# Substitutions in an antibody Fv modelled against antibiotic biosynthesis monooxygenase

The target is antibiotic biosynthesis monooxygenase from Rhodobacterales: MIYLVAMHRAHPGCEGVLKQSLVALIAPTRAEAGCIRYELHEARGHPGRFLFYEVWETQAHLDAHAASAHLAAYNETSRDWIAATELLPLDFVA

The starting Fv, with its heavy chain (HC) and light chain (LC) each numbered sequentially, is: VH: EVKLEESGGGLVQPGGSMKLSCVASRFNFGLNLMNWVRQSPEKGLEWVAQIASKPDNYATHYAESVKGRFTISRDDSKSSVYLQMNNLRAEDTGIYYCTGLSLENWGQGTLVTVSA VL: DIVMTQAAPSVPVTPGESVSISCRSSKSLDQEFGYTLLYWFLQRPGQSPQLLIYRVSNRASGVPDRFSGSGSGTAFTLRISRVEAEDVGVYYCMQRLEYPFTFGAGTKLELK

A model of the two together, with the target as the first chain:
Amino acid sequence: MIYLVAMHRAHPGCEGVLKQSLVALIAPTRAEAGCIRYELHEARGHPGRFLFYEVWETQAHLDAHAASAHLAAYNETSRDWIAATELLPLDFVA
Amino acid sequence: EVKLEESGGGLVQPGGSMKLSCVASRFNFGLNLMNWVRQSPEKGLEWVAQIASKPDNYATHYAESVKGRFTISRDDSKSSVYLQMNNLRAEDTGIYYCTGLSLENWGQGTLVTVSA
Amino acid sequence: DIVMTQAAPSVPVTPGESVSISCRSSKSLDQEFGYTLLYWFLQRPGQSPQLLIYRVSNRASGVPDRFSGSGSGTAFTLRISRVEAEDVGVYYCMQRLEYPFTFGAGTKLELK
């Protein structure tokens, strides 16, 4: 099991357009092999600060997701809307 | 190639009004946030106003020096952004540029001269 | 408002030399979570501004590698190695951290 958080923050004025693009990733990502959880949240009181909580069966599945056509299309489209991106791998504790 | 073209500038007396236009081509205008930036010898480059795209509810922001006097608007069907300028003052004199979110593309500018 | 200060209004240079242009902000542009949104522009005589550097150190498309940016917090530097005649113009820094977005007053690069 691979656990991670992917955080994205929109530039000022791009919170809505980024949100639309992140929501559009949900269905295609959940259809990928090895996708156990793929959940999008927006930080309360901080519009444009988004978090994906992701659980993947294996590293190979996560690597295939990183190379997917829908993620590549998202990266190209959202390039100018994103003020920050951070990937935080996790260890399961409890 | 991306092209932004400003128009509508000219000479106007203090207290007058003027409307600037900027037309975009080869540009994903409907999803792009748009800005007006002006330039004068006294103040250099000064950000004036911004209008967000439809997913951001066309939200607007203004520099304090123009708030209440200037109104930014857009027409996505014409790939155009506008700046309605009311109660013009001498300090509003300058070259007005439109630019998008990435700040990579600027028009040629349109000159606004506010003089008695 | 965040005030952007370029202390030198002009910098003389001989072609082939290197030059640095400084920019300071009235508050830190660094973010705990986020990029440092500091930008550099060149305006050549009679032209519109041209983006050179975005997010402190990233060259815009088509910008030669003799242009480089650095800095953090409140202090930023644009360095031009091996200055060419086409580099003449006014260089502006700009912050996009918060409204209103603000520019420095500019630094004019002049040939000796």

All structures and outcomes described here are computed rather than measured, and real binding may differ.

Design 1. HC L33P and HC L101I are made together in the starting Fv, the current lead. HC L33 in CDR-H1 rests on target G13, and HC L101 in CDR-H3 contacts target C14, D80 and W81. Basically, the pair leaves predicted binding where it was, and it is not kept. The proline shifts to target C14 and the isoleucine loses target W81, while HC N32 gains a hydrogen bond to that tryptophan. These small gains and losses may cancel.

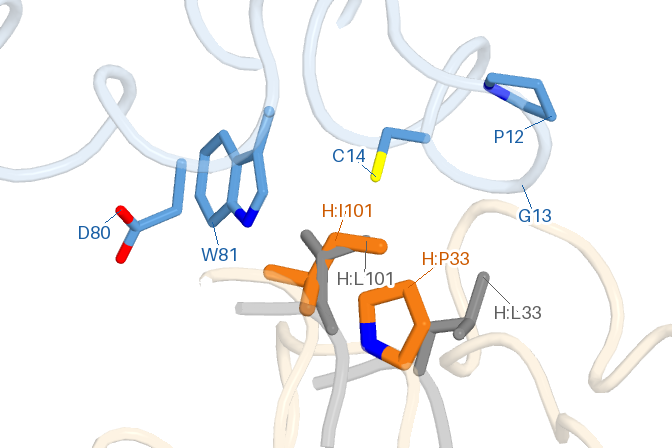
HC L33P and HC L101I near target G13, C14, D80 and W81, with old side chains gray, new ones orange and target residues blue. The close-ups each come from a single predicted structure, whose polar contacts are dashed; the text counts only contacts that most of the models share.

Design 2. LC F33A removes a CDR-L1 ring that lies across target strand residues M7, H8, R9, A84 and E86. Should the binder carry this substitution, its affinity is expected to hold steady, so the current lead stands. The alanine only grazes target E86. Despite its broad footprint, the ring seems to contribute little in this background.

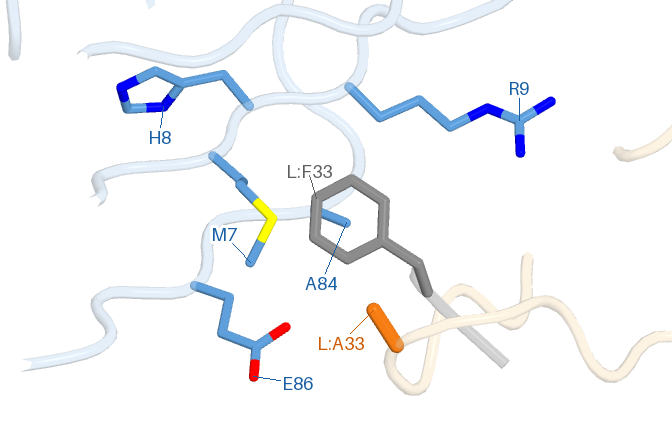
LC F33A beside target M7, H8, R9, A84 and E86.

Design 3. HC D56K reverses a charge in CDR-H2. The aspartate contacts target G13, C14 and G16 and hydrogen bonds to the backbone of target E15, G16 and V17, although it lies near the like charge of E15. The variant is predicted to bind more weakly than the current lead and is dropped. It cannot be placed reliably on the target, so its contacts are unknown. Target E15 begins a helix, where exposed backbone NH groups suit a short hydrogen-bond acceptor. Aspartate probably caps this helix, which lysine cannot do.

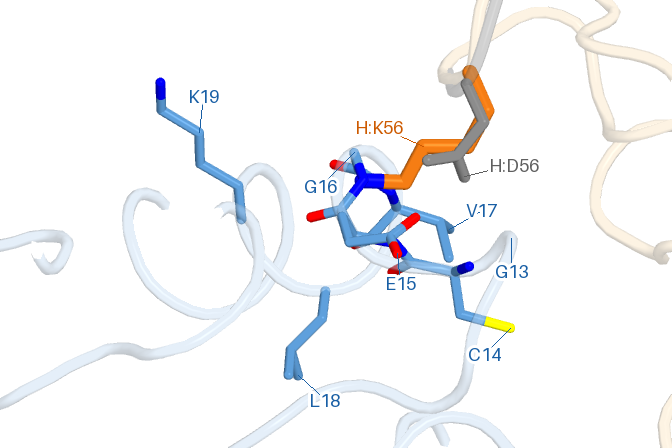
HC D56K overlaid on the earlier design's pose, beside target G13 to K19.

Design 4. HC D56P puts a rigid ring in place of the same aspartate, which hydrogen bonds to target E15, G16 and V17. Introduced into this binder, it is a predicted setback for binding and is discarded. Again no dependable pose emerges. Proline has no side-chain acceptor and may also distort the loop. Removing the negative charge near target E15 apparently does not make up for losing the cap.

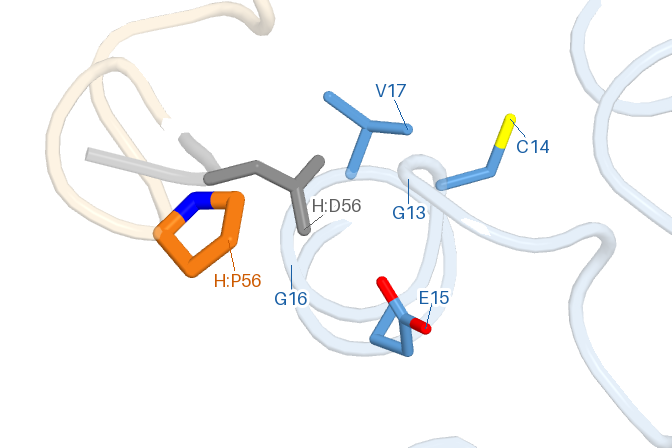
HC D56P beside target G13 to V17.

Design 5. LC F33Y adds a hydroxyl to the ring covering target M7, H8, R9, A84 and E86, and LC R96L replaces a CDR-L3 arginine that rests against target H11. The pair is not expected to move binding, and the current lead is unchanged. The tyrosine only brushes target A84 and E86, and the leucine just reaches target P12. Meanwhile HC L33 picks up target C14 and HC L101 picks up target H11. Either the original contacts matter little or the HC compensates.

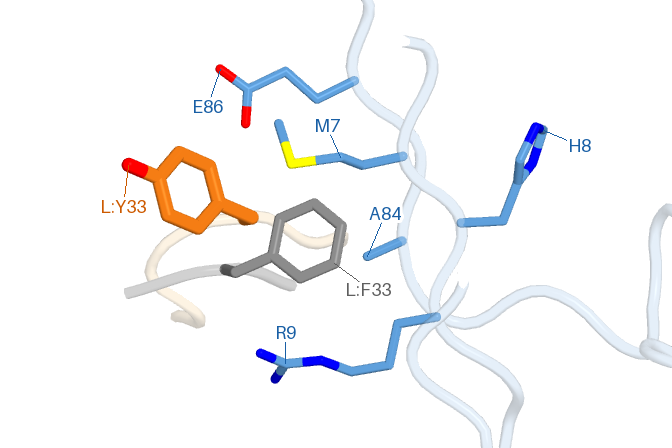
LC F33Y beside target M7, H8, R9, A84 and E86.

Design 6. HC L101V shortens the side chain touching target C14, D80 and W81, and LC Y99R replaces a CDR-L3 tyrosine lying on target P12. Basically, the pair pushes predicted binding upward, and this design becomes the current lead. The valine keeps target D80 and W81, while the arginine has only glancing contact with target P12 and G13. LC R96 gains a hydrogen bond to the target D80 backbone and LC Y54 reaches target R79, but LC F33 leaves target M7, H8 and R9. The Fv may settle differently around the smaller valine, though neither substitution can be credited alone.

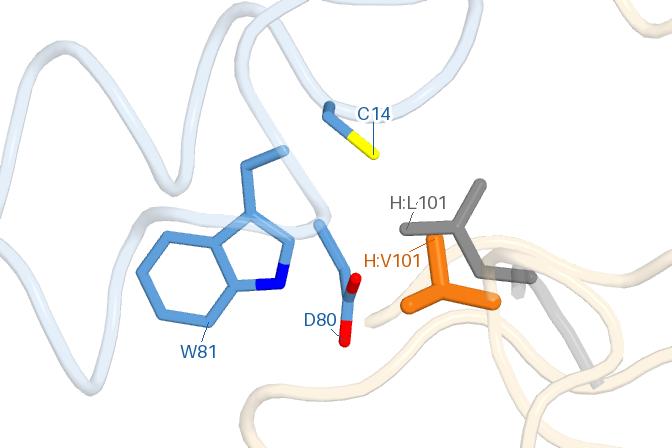
HC L101V beside target C14, D80 and W81.

Design 7. LC Y35S is combined with LC R99Y, which restores the original tyrosine. LC Y35 in CDR-L1 lies along target A83, A84 and T85 and shares a backbone hydrogen bond with A83, while LC R99 skims target P12 and G13. Should the binder carry both, its affinity is predicted to rise. This design becomes the current lead, differing from the start by HC L101V and LC Y35S. The serine hydrogen bonds to the target A83 backbone and touches A84. The restored tyrosine contacts target P12 and now hydrogen bonds to the backbone of P12 and G13. A smaller residue against the strand may let the LC seat better, but the two effects are not separated.

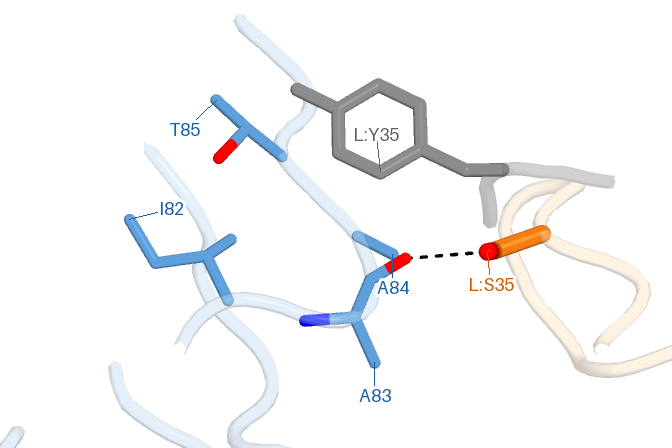
LC Y35S beside target I82, A83, A84 and T85.

Design 8. LC Q31V replaces a CDR-L1 glutamine that touches and hydrogen bonds to target R9. The variant is predicted to show much stronger binding than the current lead, and it takes over that role. The valine gives up the hydrogen bond but stays against target R9, and neighbouring LC E32 now also lies against that arginine. HC N32 loses its hydrogen bond to target W81. A compact, branched side chain may suit the aliphatic part of the arginine and help position LC E32, although the contacts do not fully explain so large a gain.

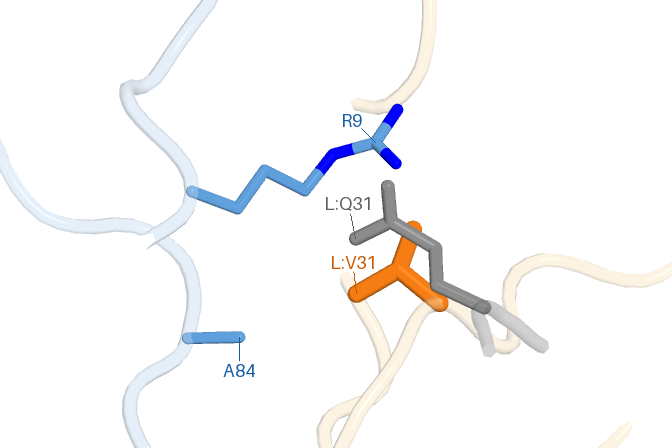
LC Q31V beside target R9 and A84.

Design 9. HC Q50L and HC D56F make CDR-H2 more hydrophobic. HC Q50 sits at the fringe of target P12 and G13, and HC D56 contacts target C14 and G16 while hydrogen bonding to the backbone of E15, G16 and V17. Introduced into this binder, the pair is a severe setback for predicted binding and is not retained. The complex cannot be modelled with confidence. Phenylalanine is bulky and cannot cap a helix, which fits designs 3 and 4, but HC Q50L may share the responsibility.

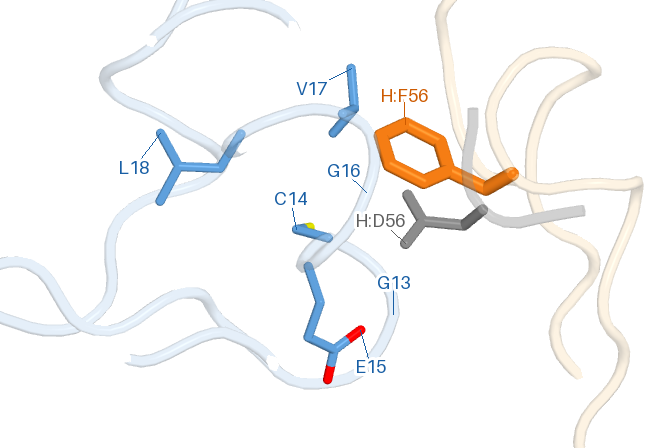
HC D56F overlaid on the earlier design's pose, beside target G13 to L18.

Design 10. LC L37H exchanges a CDR-L1 leucine that touches target A83 for a polar ring. The substitution is expected to impair binding severely, and the current lead stays. The histidine contacts target H11 instead. LC F33 gains a backbone hydrogen bond with target T85, but LC R55 approaches the like charge of target R79. Across the interface, HC L31 loses target V17, HC V101 loses target W81 and HC S102 loses target D80. The ring probably fits poorly here and shifts the whole Fv, loosening the HC contacts.

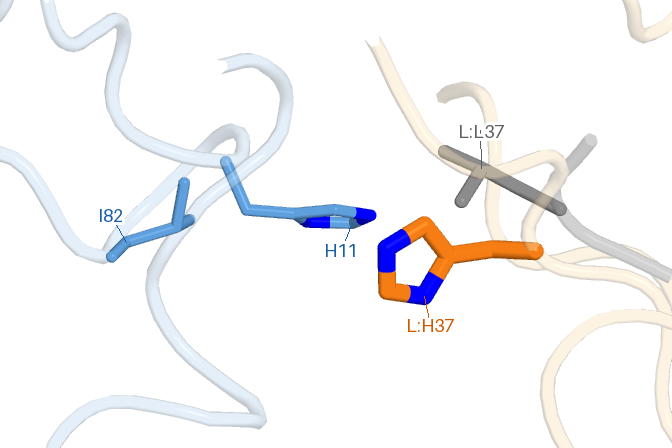
LC L37H beside target H11 and I82, with the old binder overlaid on the new pose.

Design 11. HC D56T replaces the aspartate bonded to the backbone of target E15, G16 and V17, and LC F33D replaces the ring now lying on target M7, A84, T85 and E86. Basically, the pair pushes predicted binding sharply downward, and it is set aside. The threonine hydrogen bonds to target G16 and V17 but no longer to E15. The new aspartate contacts target A84 and the acidic E86, and LC S35 loses target A84. A weaker helix cap and an acid placed beside another acid could both contribute.

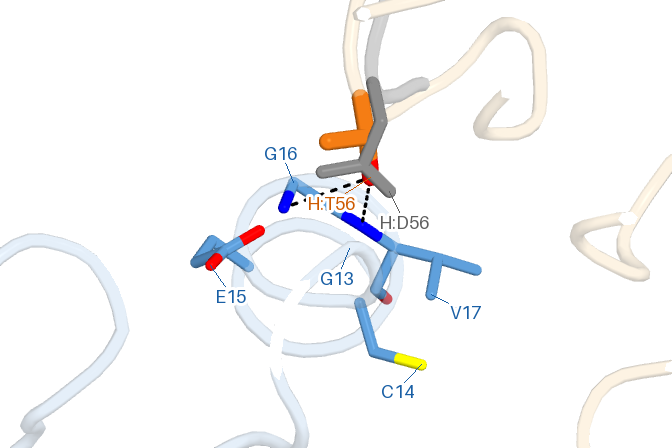
HC D56T beside target G13 to V17.

Design 12. HC S53N enlarges a CDR-H2 residue that just reaches target V17, and LC Y99F removes the hydroxyl from the tyrosine that hydrogen bonds to the backbone of target P12 and G13. Should the binder carry both, its affinity is predicted to fall steeply, so neither is kept. The phenylalanine touches target P12 and G13 without hydrogen bonding, and the asparagine grazes target V17 and W81. HC L31 loses target V17, and HC D56 loses target C14 and its bond to E15. The missing hydroxyl may matter, but design 6 tolerated arginine at LC 99, and disturbance of CDR-H2 by the asparagine is also plausible.

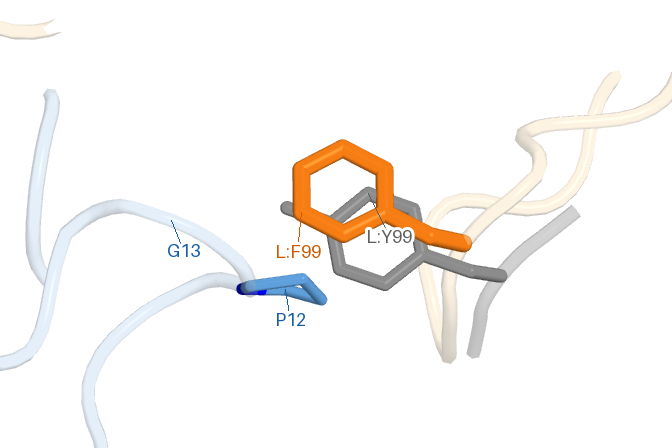
LC Y99F beside target P12 and G13.

Design 13. LC R96Y replaces the arginine resting against target H11 with an aromatic residue. The variant is expected to bind on par with the current lead and is not adopted. The tyrosine keeps the target H11 contact, while HC E104 comes near the like charge of target D80. Together with design 5, this suggests that LC 96 does not need a positive charge.

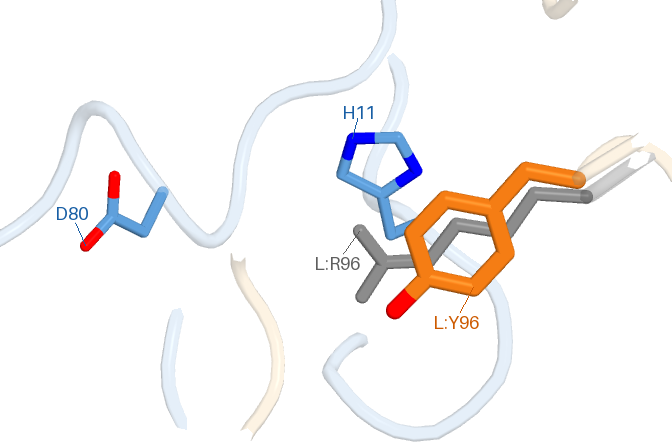
LC R96Y beside target H11 and D80.

Design 14. HC D56T is made alone, replacing the aspartate that contacts target C14 and G16 and hydrogen bonds to E15, G16 and V17. Introduced into this binder, it is a major predicted setback and is rejected. In this model the threonine touches target G16 but makes none of the backbone hydrogen bonds. HC L31 loses target V17, and HC V101 loses target D80. This substitution could account for the drop in design 11 without LC F33D. A neutral hydroxyl seems a poor replacement for a carboxylate at the start of this helix.

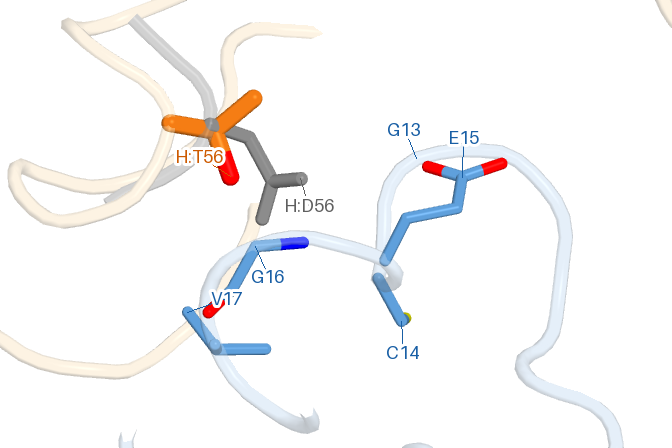
HC D56T, as a single substitution, beside target G13 to V17.

Design 15. LC E32G removes a glutamate that forms salt bridges with target R9 and R49. LC S35Y returns tyrosine to the position where serine touches target A84 and hydrogen bonds to the A83 backbone. The pair is predicted to impair binding and is not carried forward. The glycine only brushes target A84, and the tyrosine lies on target A84 and T85 without the bond to A83. Both losses of polar contact are plausible causes, and their shares are unknown.

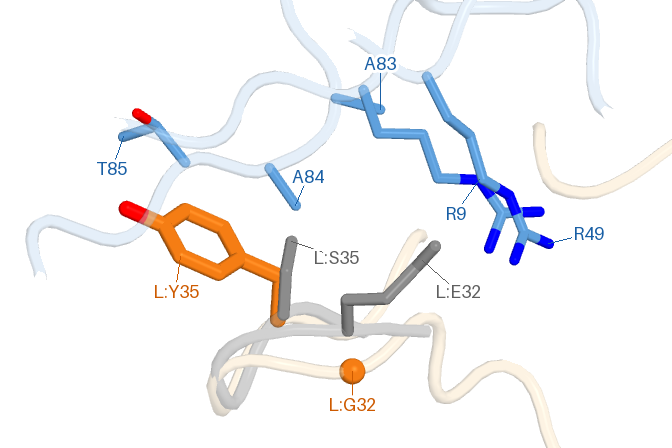
LC E32G and LC S35Y beside target R9, R49, A83, A84 and T85.

The best design overall is design 8, which carries HC L101V, LC Q31V and LC Y35S. Its interface is modelled with confidence, and it is predicted to bind far more strongly than the starting Fv.

Its sequence is: VH: EVKLEESGGGLVQPGGSMKLSCVASRFNFGLNLMNWVRQSPEKGLEWVAQIASKPDNYATHYAESVKGRFTISRDDSKSSVYLQMNNLRAEDTGIYYCTGVSLENWGQGTLVTVSA VL: DIVMTQAAPSVPVTPGESVSISCRSSKSLDVEFGSTLLYWFLQRPGQSPQLLIYRVSNRASGVPDRFSGSGSGTAFTLRISRVEAEDVGVYYCMQRLEYPFTFGAGTKLELK

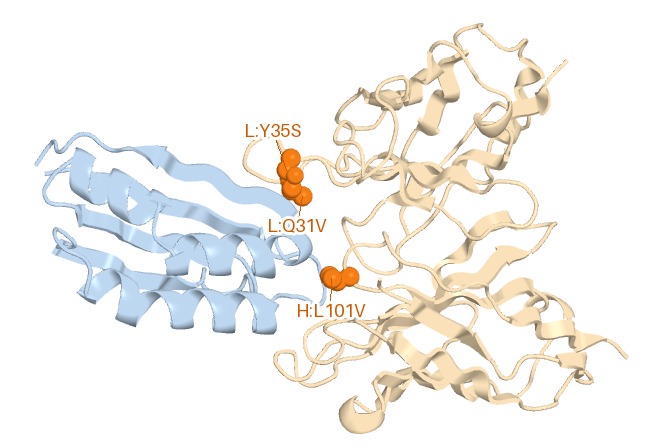
The final complex, with the target pale blue, the binder pale orange and side chains that differ from the start as orange spheres.

Against this target, the predictions most consistently favor aspartate at HC 56, where it appears to cap the helix starting at target E15. Along the target strands they favor a compact hydrophobic valine at LC 31 against target R9, and leucine at LC 37 against target A83. Support for three further choices comes from paired substitutions and is less certain: an acid at LC 32 for target R9 and R49, serine at LC 35 for the target A83 backbone, and tyrosine at LC 99 for the backbone of target P12 and G13.

The favored design also keeps nonpolar side chains against target V17 and W81, supplied by HC L31, HC P55 and HC V101. LC 96 tolerates change, as does LC 33 in the starting background, so a broad contact is not necessarily an important one. The predictions argue against histidine at LC 37 and against replacing HC D56, even to relieve its apparent charge conflict with target E15.